Engineer: The target is a DUF3283 family protein from Aeromonas. Its largely helical site mixes charged side chains with aromatic rings and small hydrophobic groups, so a binder has to cover greasy surface while accommodating the charges beside it. The starting design is a 90-residue minibinder.

Target: MSFNLCSLPKEQQERVEVEKAAAYAVWKERTPEIKVPAESEAGNYKGDMQAYFLQQVERYRKVK

Starting binder: SKEIRKLIEKVFKYLAQLPSTGASIAADQGFLKLMAKFLSGGVEDIDPEDLEDLLDAVEEVEKDGEAPEIAKKAKKILKKLIRKIREAKS

In silico complex, binder last:
């Protein structure tokens, strides 16, 4: 359930950027020539965005 | 095809760098859709119509977005990728 008195475009945009970065990090993790753990990029984010990044990494790891 | 895979990887590289703005929402959605298909099924499941939609969205970013130079590079690669995929499927 979401509660939304005011949905700011900037926060939505930041979350999309983080989601894109997470998906790309999972792709790099799976690429044999790169093979870097996706969570190694978590240091680029702080607070709620870091938590969201890690959550999205886990989501994209499970894509079938 | 190895060439198609390389072009897709370049598209991912540029679009992952694209700042998310109001003008980029459609491109961001197209990127995530393409990435999910690539992670689940690989190059063979990529539909050229989805790439055309992504190209249209990227052209909007080139005109109205924060990083038009990144969008311009992605646009050029997308056009080549679409041509190559259509050739491979014909």
């Amino acid at each position: 359930m979401s509660f939304n008195l005011c949905s700011l475009p900037k926060e939505q945009q930041e979350r999309v950027e983080v989601e894109k970065a997470a998906a790309y990090a999972v792709w790099k993790e799976r690429t044999p020539e790169i093979k870097v753990p996706a969570e190694s990029e978590a240091g680029n984010y702080k607070g709620d965005m870091q938590a969201y990044f890690l959550q999205q990494v886990e989501r994209y790891r499970k894509v079938k | 095809s190895k060439e198609i895979r390389k072009l897709i990887e370049k598209v991912f590289k540029y679009l992952a760098q694209l700042p998310s703005t109001g003008a980029s929402i459609a491109a961001d959605q197209g990127f995530l859709k393409l990435m999910a298909k690539f992670l689940s099924g690989g190059v063979e499941d990529i539909d050229p119509e989805d790439l055309e939609d992504l190209l249209d969205a990227v052209e909007e970013v080139e005109k109205d977005g924060e990083a038009p130079e990144i969008a311009k590079k992605a646009k050029k690669i997308l056009k080549k990728l679409i041509r190559k995929i259509r050739e491979a499927k014909s």

Analyst: Every gain, loss or tie I describe, like every structure, is computed rather than measured. At the start, the binder's first two helices and their connecting loop lie against target K20, Y24 and W27, with helix 2 reaching target R30, Y60 and K64. Each step mutates the best binder so far, called the reference.

Engineer: The first step is E9M+S20K. Binder E9 rests on target W27, while binder S20, in the loop, touches target Q13 and hydrogen-bonds to E17. Where does the variant land relative to the reference?

Analyst: Far below it in predicted binding. No reliable pose emerges, so I can't describe new contacts or divide the blame.

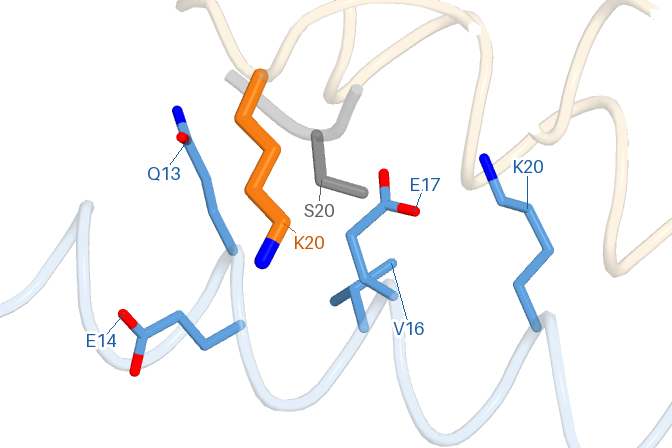
S20K near target Q13, E14, V16, E17 and K20, with the old side chain gray, the new one orange and target residues blue. The close-ups each come from a single predicted structure, whose polar contacts are dashed; the discussion ignores those that don't recur across predictions.

Engineer: Binder F31, in helix 2, lies against target K20. How would F31N change the interaction?

Analyst: It is predicted to weaken it greatly, leaving the binder's placement uncertain. A small polar amide probably can't replace a ring against the lysine's hydrocarbon stem.

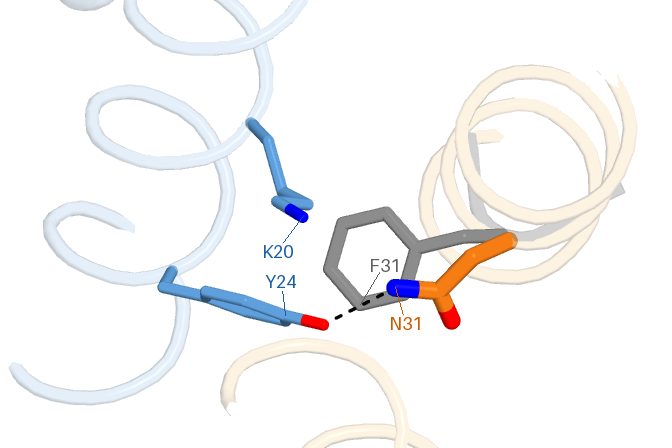
F31N beside target K20 and Y24.

Engineer: Binder P19 grazes target E17, and binder D28 touches target V16 and forms a salt bridge with K20. Might P19R+D28L bind more poorly?

Analyst: Yes, much poorer binding is expected, with no trustworthy pose. Leucine cannot keep the salt bridge, and losing proline may loosen the loop. Either could be responsible.

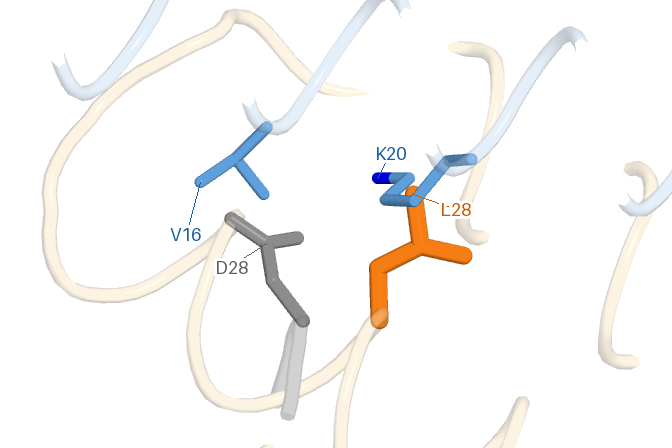
D28L laid onto the earlier design's pose, with target V16 and K20.

Engineer: I only have budget for variants that improve binding. Does L18H qualify? That loop leucine makes a backbone hydrogen bond to target K20.

Analyst: It doesn't; predicted binding is flat, so the reference stays. Histidine keeps the bond, presumably because a backbone interaction depends little on the side chain.

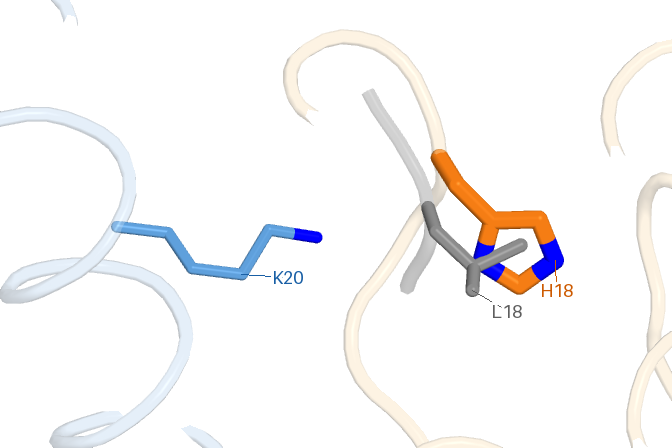
L18H beside target K20.

Engineer: In helix 2, binder L32 contacts target E19 and K20, and binder M35 covers target A23, Y24 and W27. Which direction does binding move with L32I+M35I?

Analyst: Upward in the prediction, making this the reference. Both isoleucines keep the old partners, except that I35 leaves target W27. Binder L39 also leaves that ring, binder L15 loses its backbone bond to target K20, and binder I25 reaches target Q13. The beta-branched side chains may fit more snugly, though neither earns separate credit.

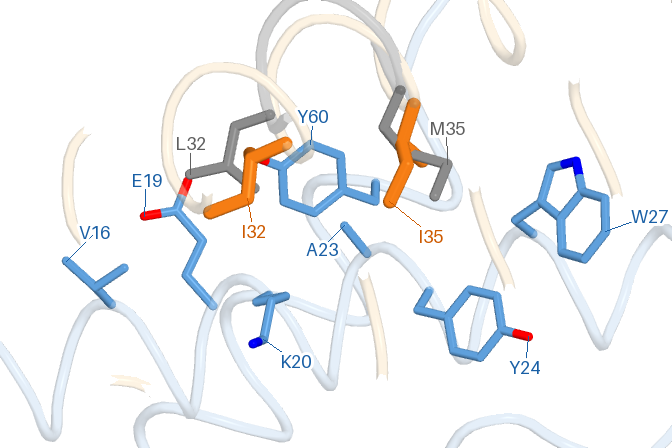
L32I+M35I among target V16, E19, K20, A23, Y24, W27 and Y60.

Engineer: Binder F31 now touches target K20 and Y24, and binder F38 leans on target W27. Where does F31Y+F38Y land?

Analyst: Far below the reference, as modelled. Y38 stays on target W27, but Y31 keeps only target K20, and the backbone bond to that lysine shifts from binder L18 to L15. An added hydroxyl may be hard to accommodate, though this pair doesn't establish which one.

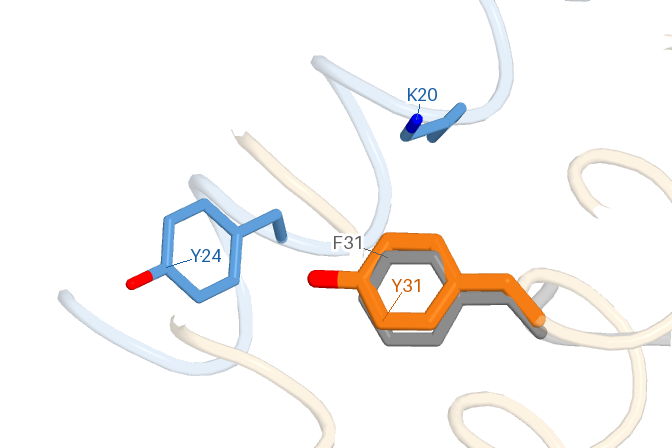
F31Y next to target K20 and Y24.

Engineer: Binder F12, in helix 1, currently meets target W27, and binder I35 meets target A23 and Y24. What would F12V+I35T do to the interaction?

Analyst: It is expected to weaken it. V12 touches target Y24 and W27, T35 touches target A23 and W27, and binder L18 loses its backbone bond. Smaller side chains, one of them polar, probably bury this hydrophobic patch less well.

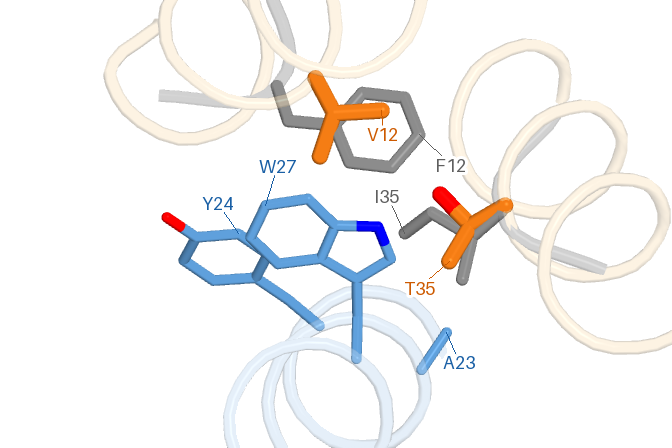
F12V+I35T with target A23, Y24 and W27.

Engineer: Binder L15, in helix 1, only brushes target K20, and binder I35 sits on target A23 and Y24. Should I expect poorer binding from L15I+I35M?

Analyst: Yes, the prediction is far poorer. Binder M35 and L39 regain target W27, and I15 makes a backbone bond to target K20 while binder L18 loses its own. These contacts don't readily explain so large a drop.

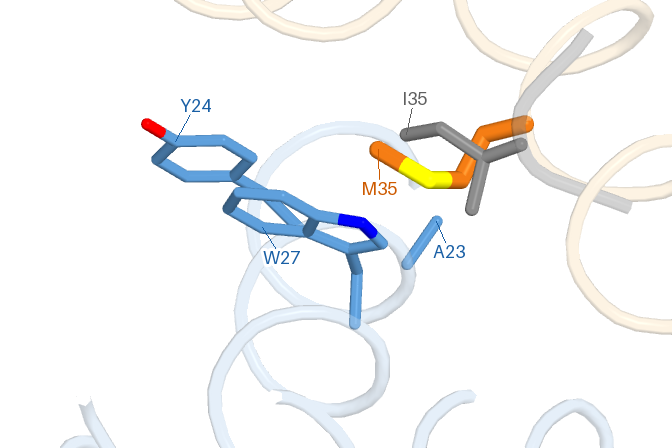
I35M against target A23, Y24 and W27.

Engineer: Binder S20 now hydrogen-bonds to target E17 and K20. Does S20V earn a place in my budget?

Analyst: It does; predicted binding goes up, and it becomes the reference. Valine nestles against target Q13, V16 and E17. Binder L15 recovers its backbone bond to target K20, and binder I25 moves from target Q13 to V16. Nonpolar packing here seems worth more than serine's hydrogen bonds, for which water competes.

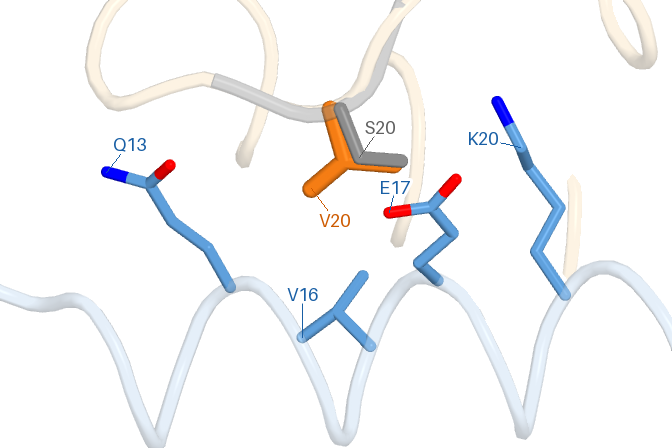
S20V among target Q13, V16, E17 and K20.

Engineer: Binder V11, in helix 1, has no lasting target contact, and binder F38 rests on target W27. Which way does binding go with V11A+F38Y?

Analyst: Upward, as computed, so both mutations join the reference. Y38 stays on target W27, and binder S40 gains a hydrogen bond to the backbone of target K64. Either mutation could drive the gain. Since tyrosine is acceptable at position 38 here, F31Y looks the likelier cause of the earlier double-tyrosine loss.

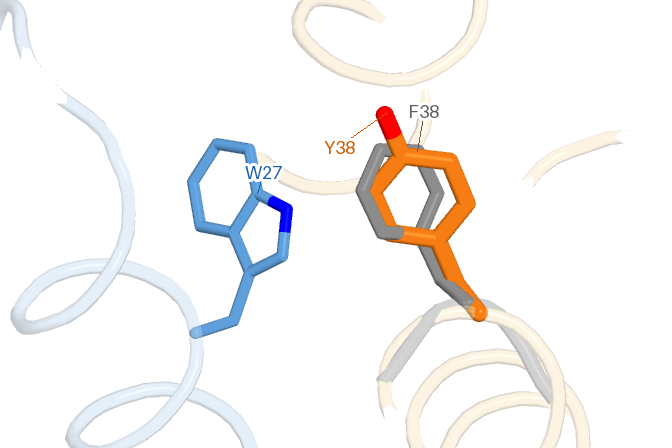
F38Y beside target W27.

Engineer: Binder I25, early in helix 2, contacts target V16. Where does I25L fall relative to the reference?

Analyst: Below it in predicted binding. Leucine still touches target V16, and binder D28 now does too, so the contacts offer no clear explanation. Isoleucine's shape may simply fit better.

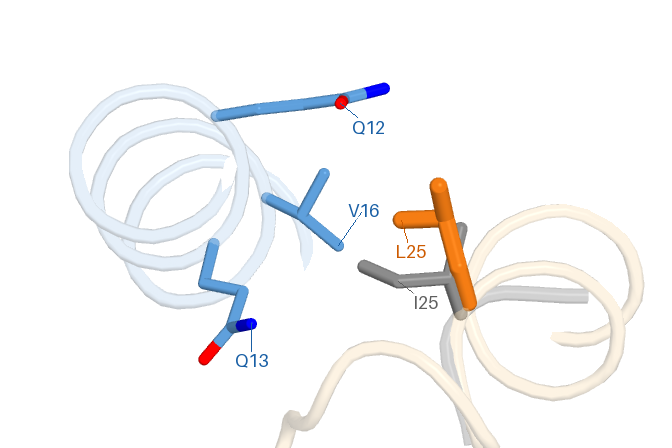
I25L near target Q12, Q13 and V16.

Engineer: Binder I8, in helix 1, makes no consistent contact with the target. How would I8T affect the interaction?

Analyst: It is predicted to weaken it sharply. Threonine also stays off the target, but binder F12 loses its contact with target Y24. I infer that I8 supports the binder's own packing and so helps position the interface.

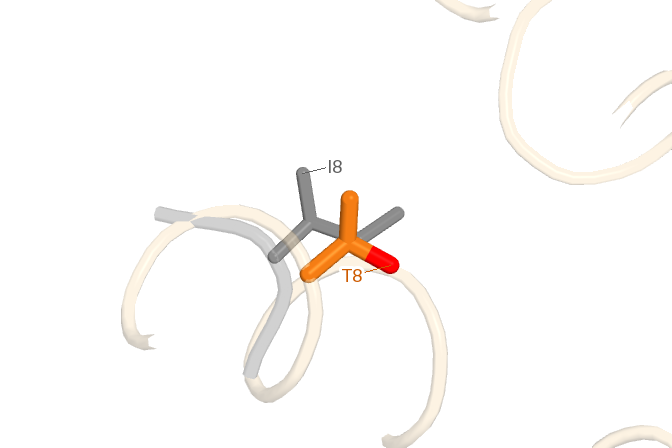
I8T, with no target residue close enough to draw.

Engineer: Binder F12 spans target Y24 and W27, while binder G22, in helix 2, skims target Q13. Might F12W+G22H bind less well?

Analyst: Yes, far weaker binding is expected, and no dependable arrangement of the complex appears. Both mutations add bulk, so crowding at either position is plausible.

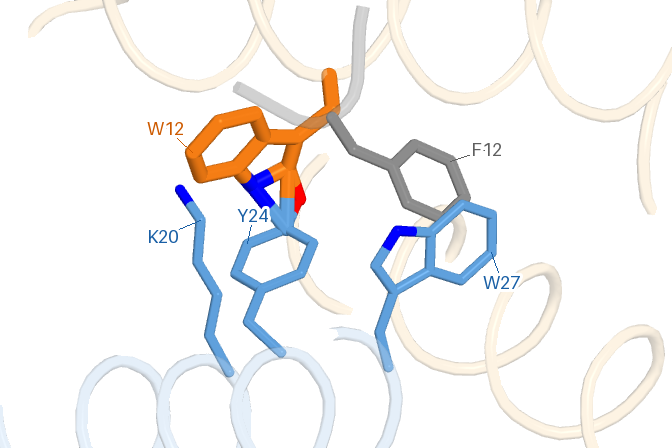
F12W with target K20, Y24 and W27.

Engineer: Binder E60, in helix 3, has no regular partner on the target. Does E60A qualify as an improvement worth paying for?

Analyst: It doesn't; computed binding is about level, and the reference stands. Alanine finds no partner either, which probably explains the indifference.

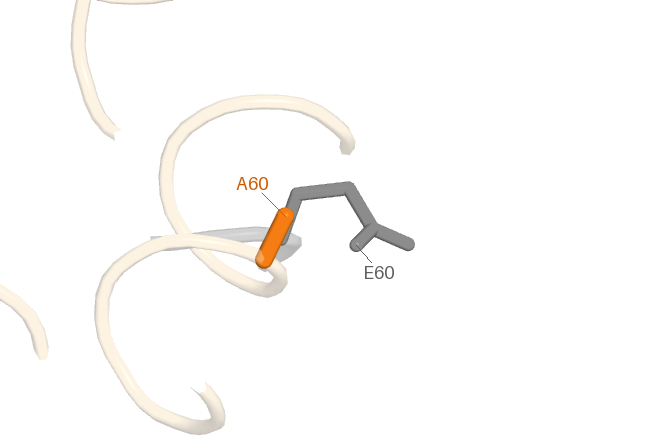
E60A, with no target residue within drawing range.

Engineer: Binder D28 and F31 both lie against target K20, with D28 supplying the salt bridge. Which direction does binding take with D28E+F31E?

Analyst: Downward in the prediction. Both glutamates form salt bridges with target K20, and E31 hydrogen-bonds to target Y24. However, E28 approaches the like-charged target E17, binder L15 and L18 lose their backbone bonds to the lysine, and binder E9 leaves target W27. Repulsion, lost bonds and the cost of burying charge may outweigh the new pairing.

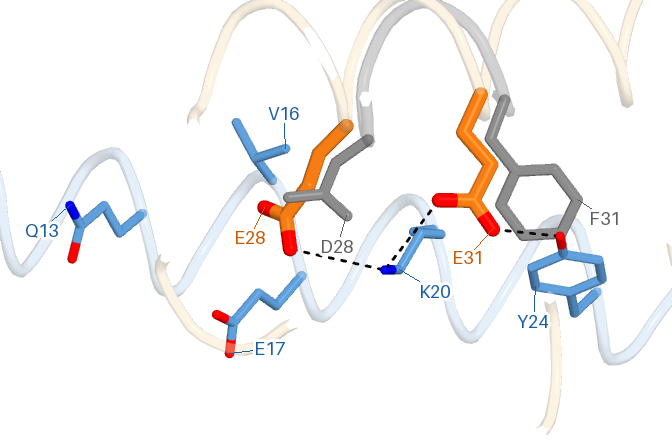
D28E+F31E among target Q13, V16, E17, K20 and Y24.

Engineer: Binder I25 touches target V16, and binder Y38 touches target W27. Where does I25M+Y38N stand against the reference?

Analyst: Far below it, as modelled. M25 keeps target V16, N38 hydrogen-bonds to target W27 in place of packing, and binder L15 loses its backbone bond. Losing ring-to-ring contact is a plausible cause, although the methionine may contribute.

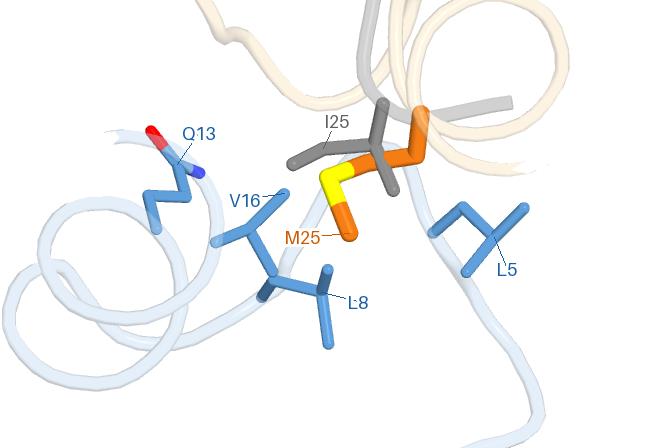
I25M near target L5, L8, Q13 and V16.

Engineer: Binder K2, at the start of helix 1, doesn't steadily engage the target. How would K2R alter the interaction?

Analyst: By the prediction, it likely wouldn't, so it isn't carried forward. Arginine keeps the charge and also lacks a steady contact, so the target probably sees little difference.

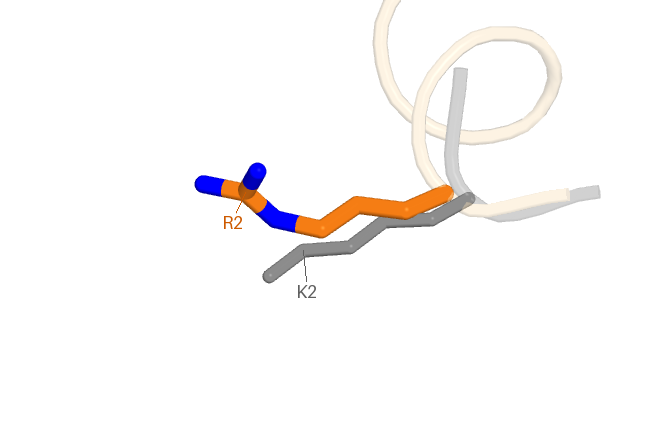
K2R, with no target residue near enough to show.

Engineer: Binder S40 touches target K64 and hydrogen-bonds to its backbone, while binder I8 has no stable target contact. Might I8T+S40A bind more poorly?

Analyst: Yes, poorer binding is expected. A40 still touches target K64 without the hydrogen bond, and T8 remains off the target. I8T alone fares even worse, so it probably accounts for the loss, and I can't conclude that the serine's bond is needed.

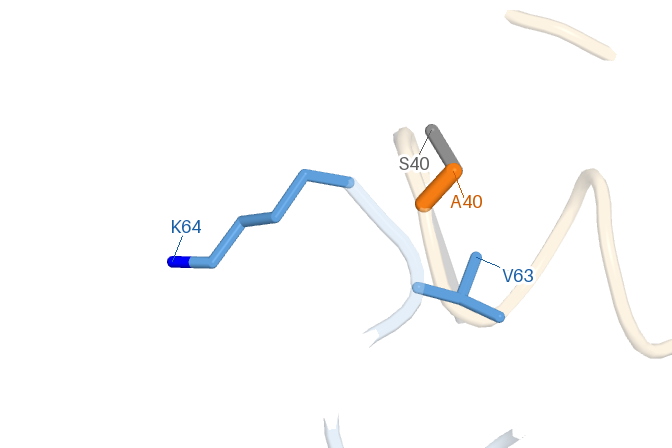
S40A beside target V63 and K64.

Engineer: Binder I32 lies against target E19 and K20. With my budget limited to improvements, does I32Y qualify?

Analyst: It doesn't; predicted binding drops steeply, with no convincing pose. Leucine and isoleucine both fit this position, which suggests that tyrosine is too bulky.

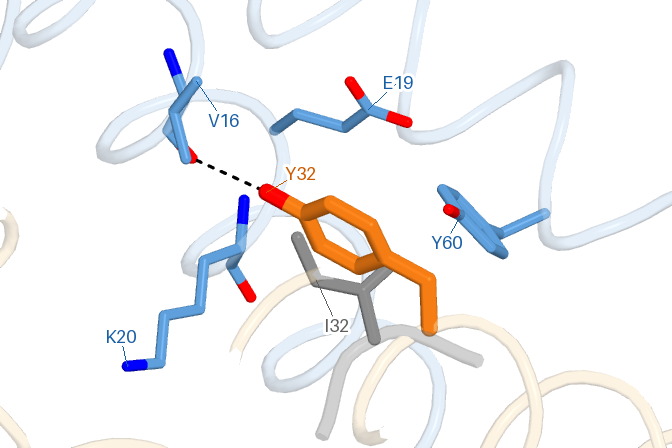
I32Y among target V16, E19, K20 and Y60.

Engineer: Which design comes out best overall?

Analyst: The one carrying V11A+S20V+L32I+M35I+F38Y. Its predicted binding is far better than the starting design's, and its interface is modelled with confidence.

Final binder: SKEIRKLIEKAFKYLAQLPVTGASIAADQGFIKLIAKYLSGGVEDIDPEDLEDLLDAVEEVEKDGEAPEIAKKAKKILKKLIRKIREAKS

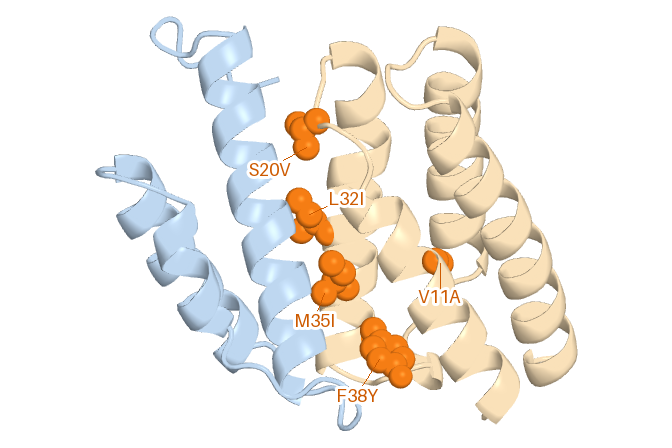
The whole final complex, with the target pale blue, the binder pale orange and side chains that differ from the start as orange spheres.

Engineer: So what does this target want from a binder?

Analyst: The predictions favor surrounding target K20 with a salt bridge from binder D28, backbone hydrogen bonds from binder L15 and L18, and nonpolar packing from binder F31 and I32. They favor compact, branched hydrophobic side chains nearby: binder V20 and I25 over target V16, and binder I35 over target A23 and Y24.

They also favor rings against rings, with binder F12 on target Y24 and W27 and binder Y38 on that same tryptophan. Binder L39 covers target V26, W27, R30 and Y60, though no step tests it. Behind the interface, binder I8 is best kept.

They argue against polar replacements at binder position 31, a large ring at 32, and even the conservative leucine at 25. Paired mutations suggest, less firmly, that a design should also avoid resizing binder F12, removing the charge at 28 or giving up the ring at 38.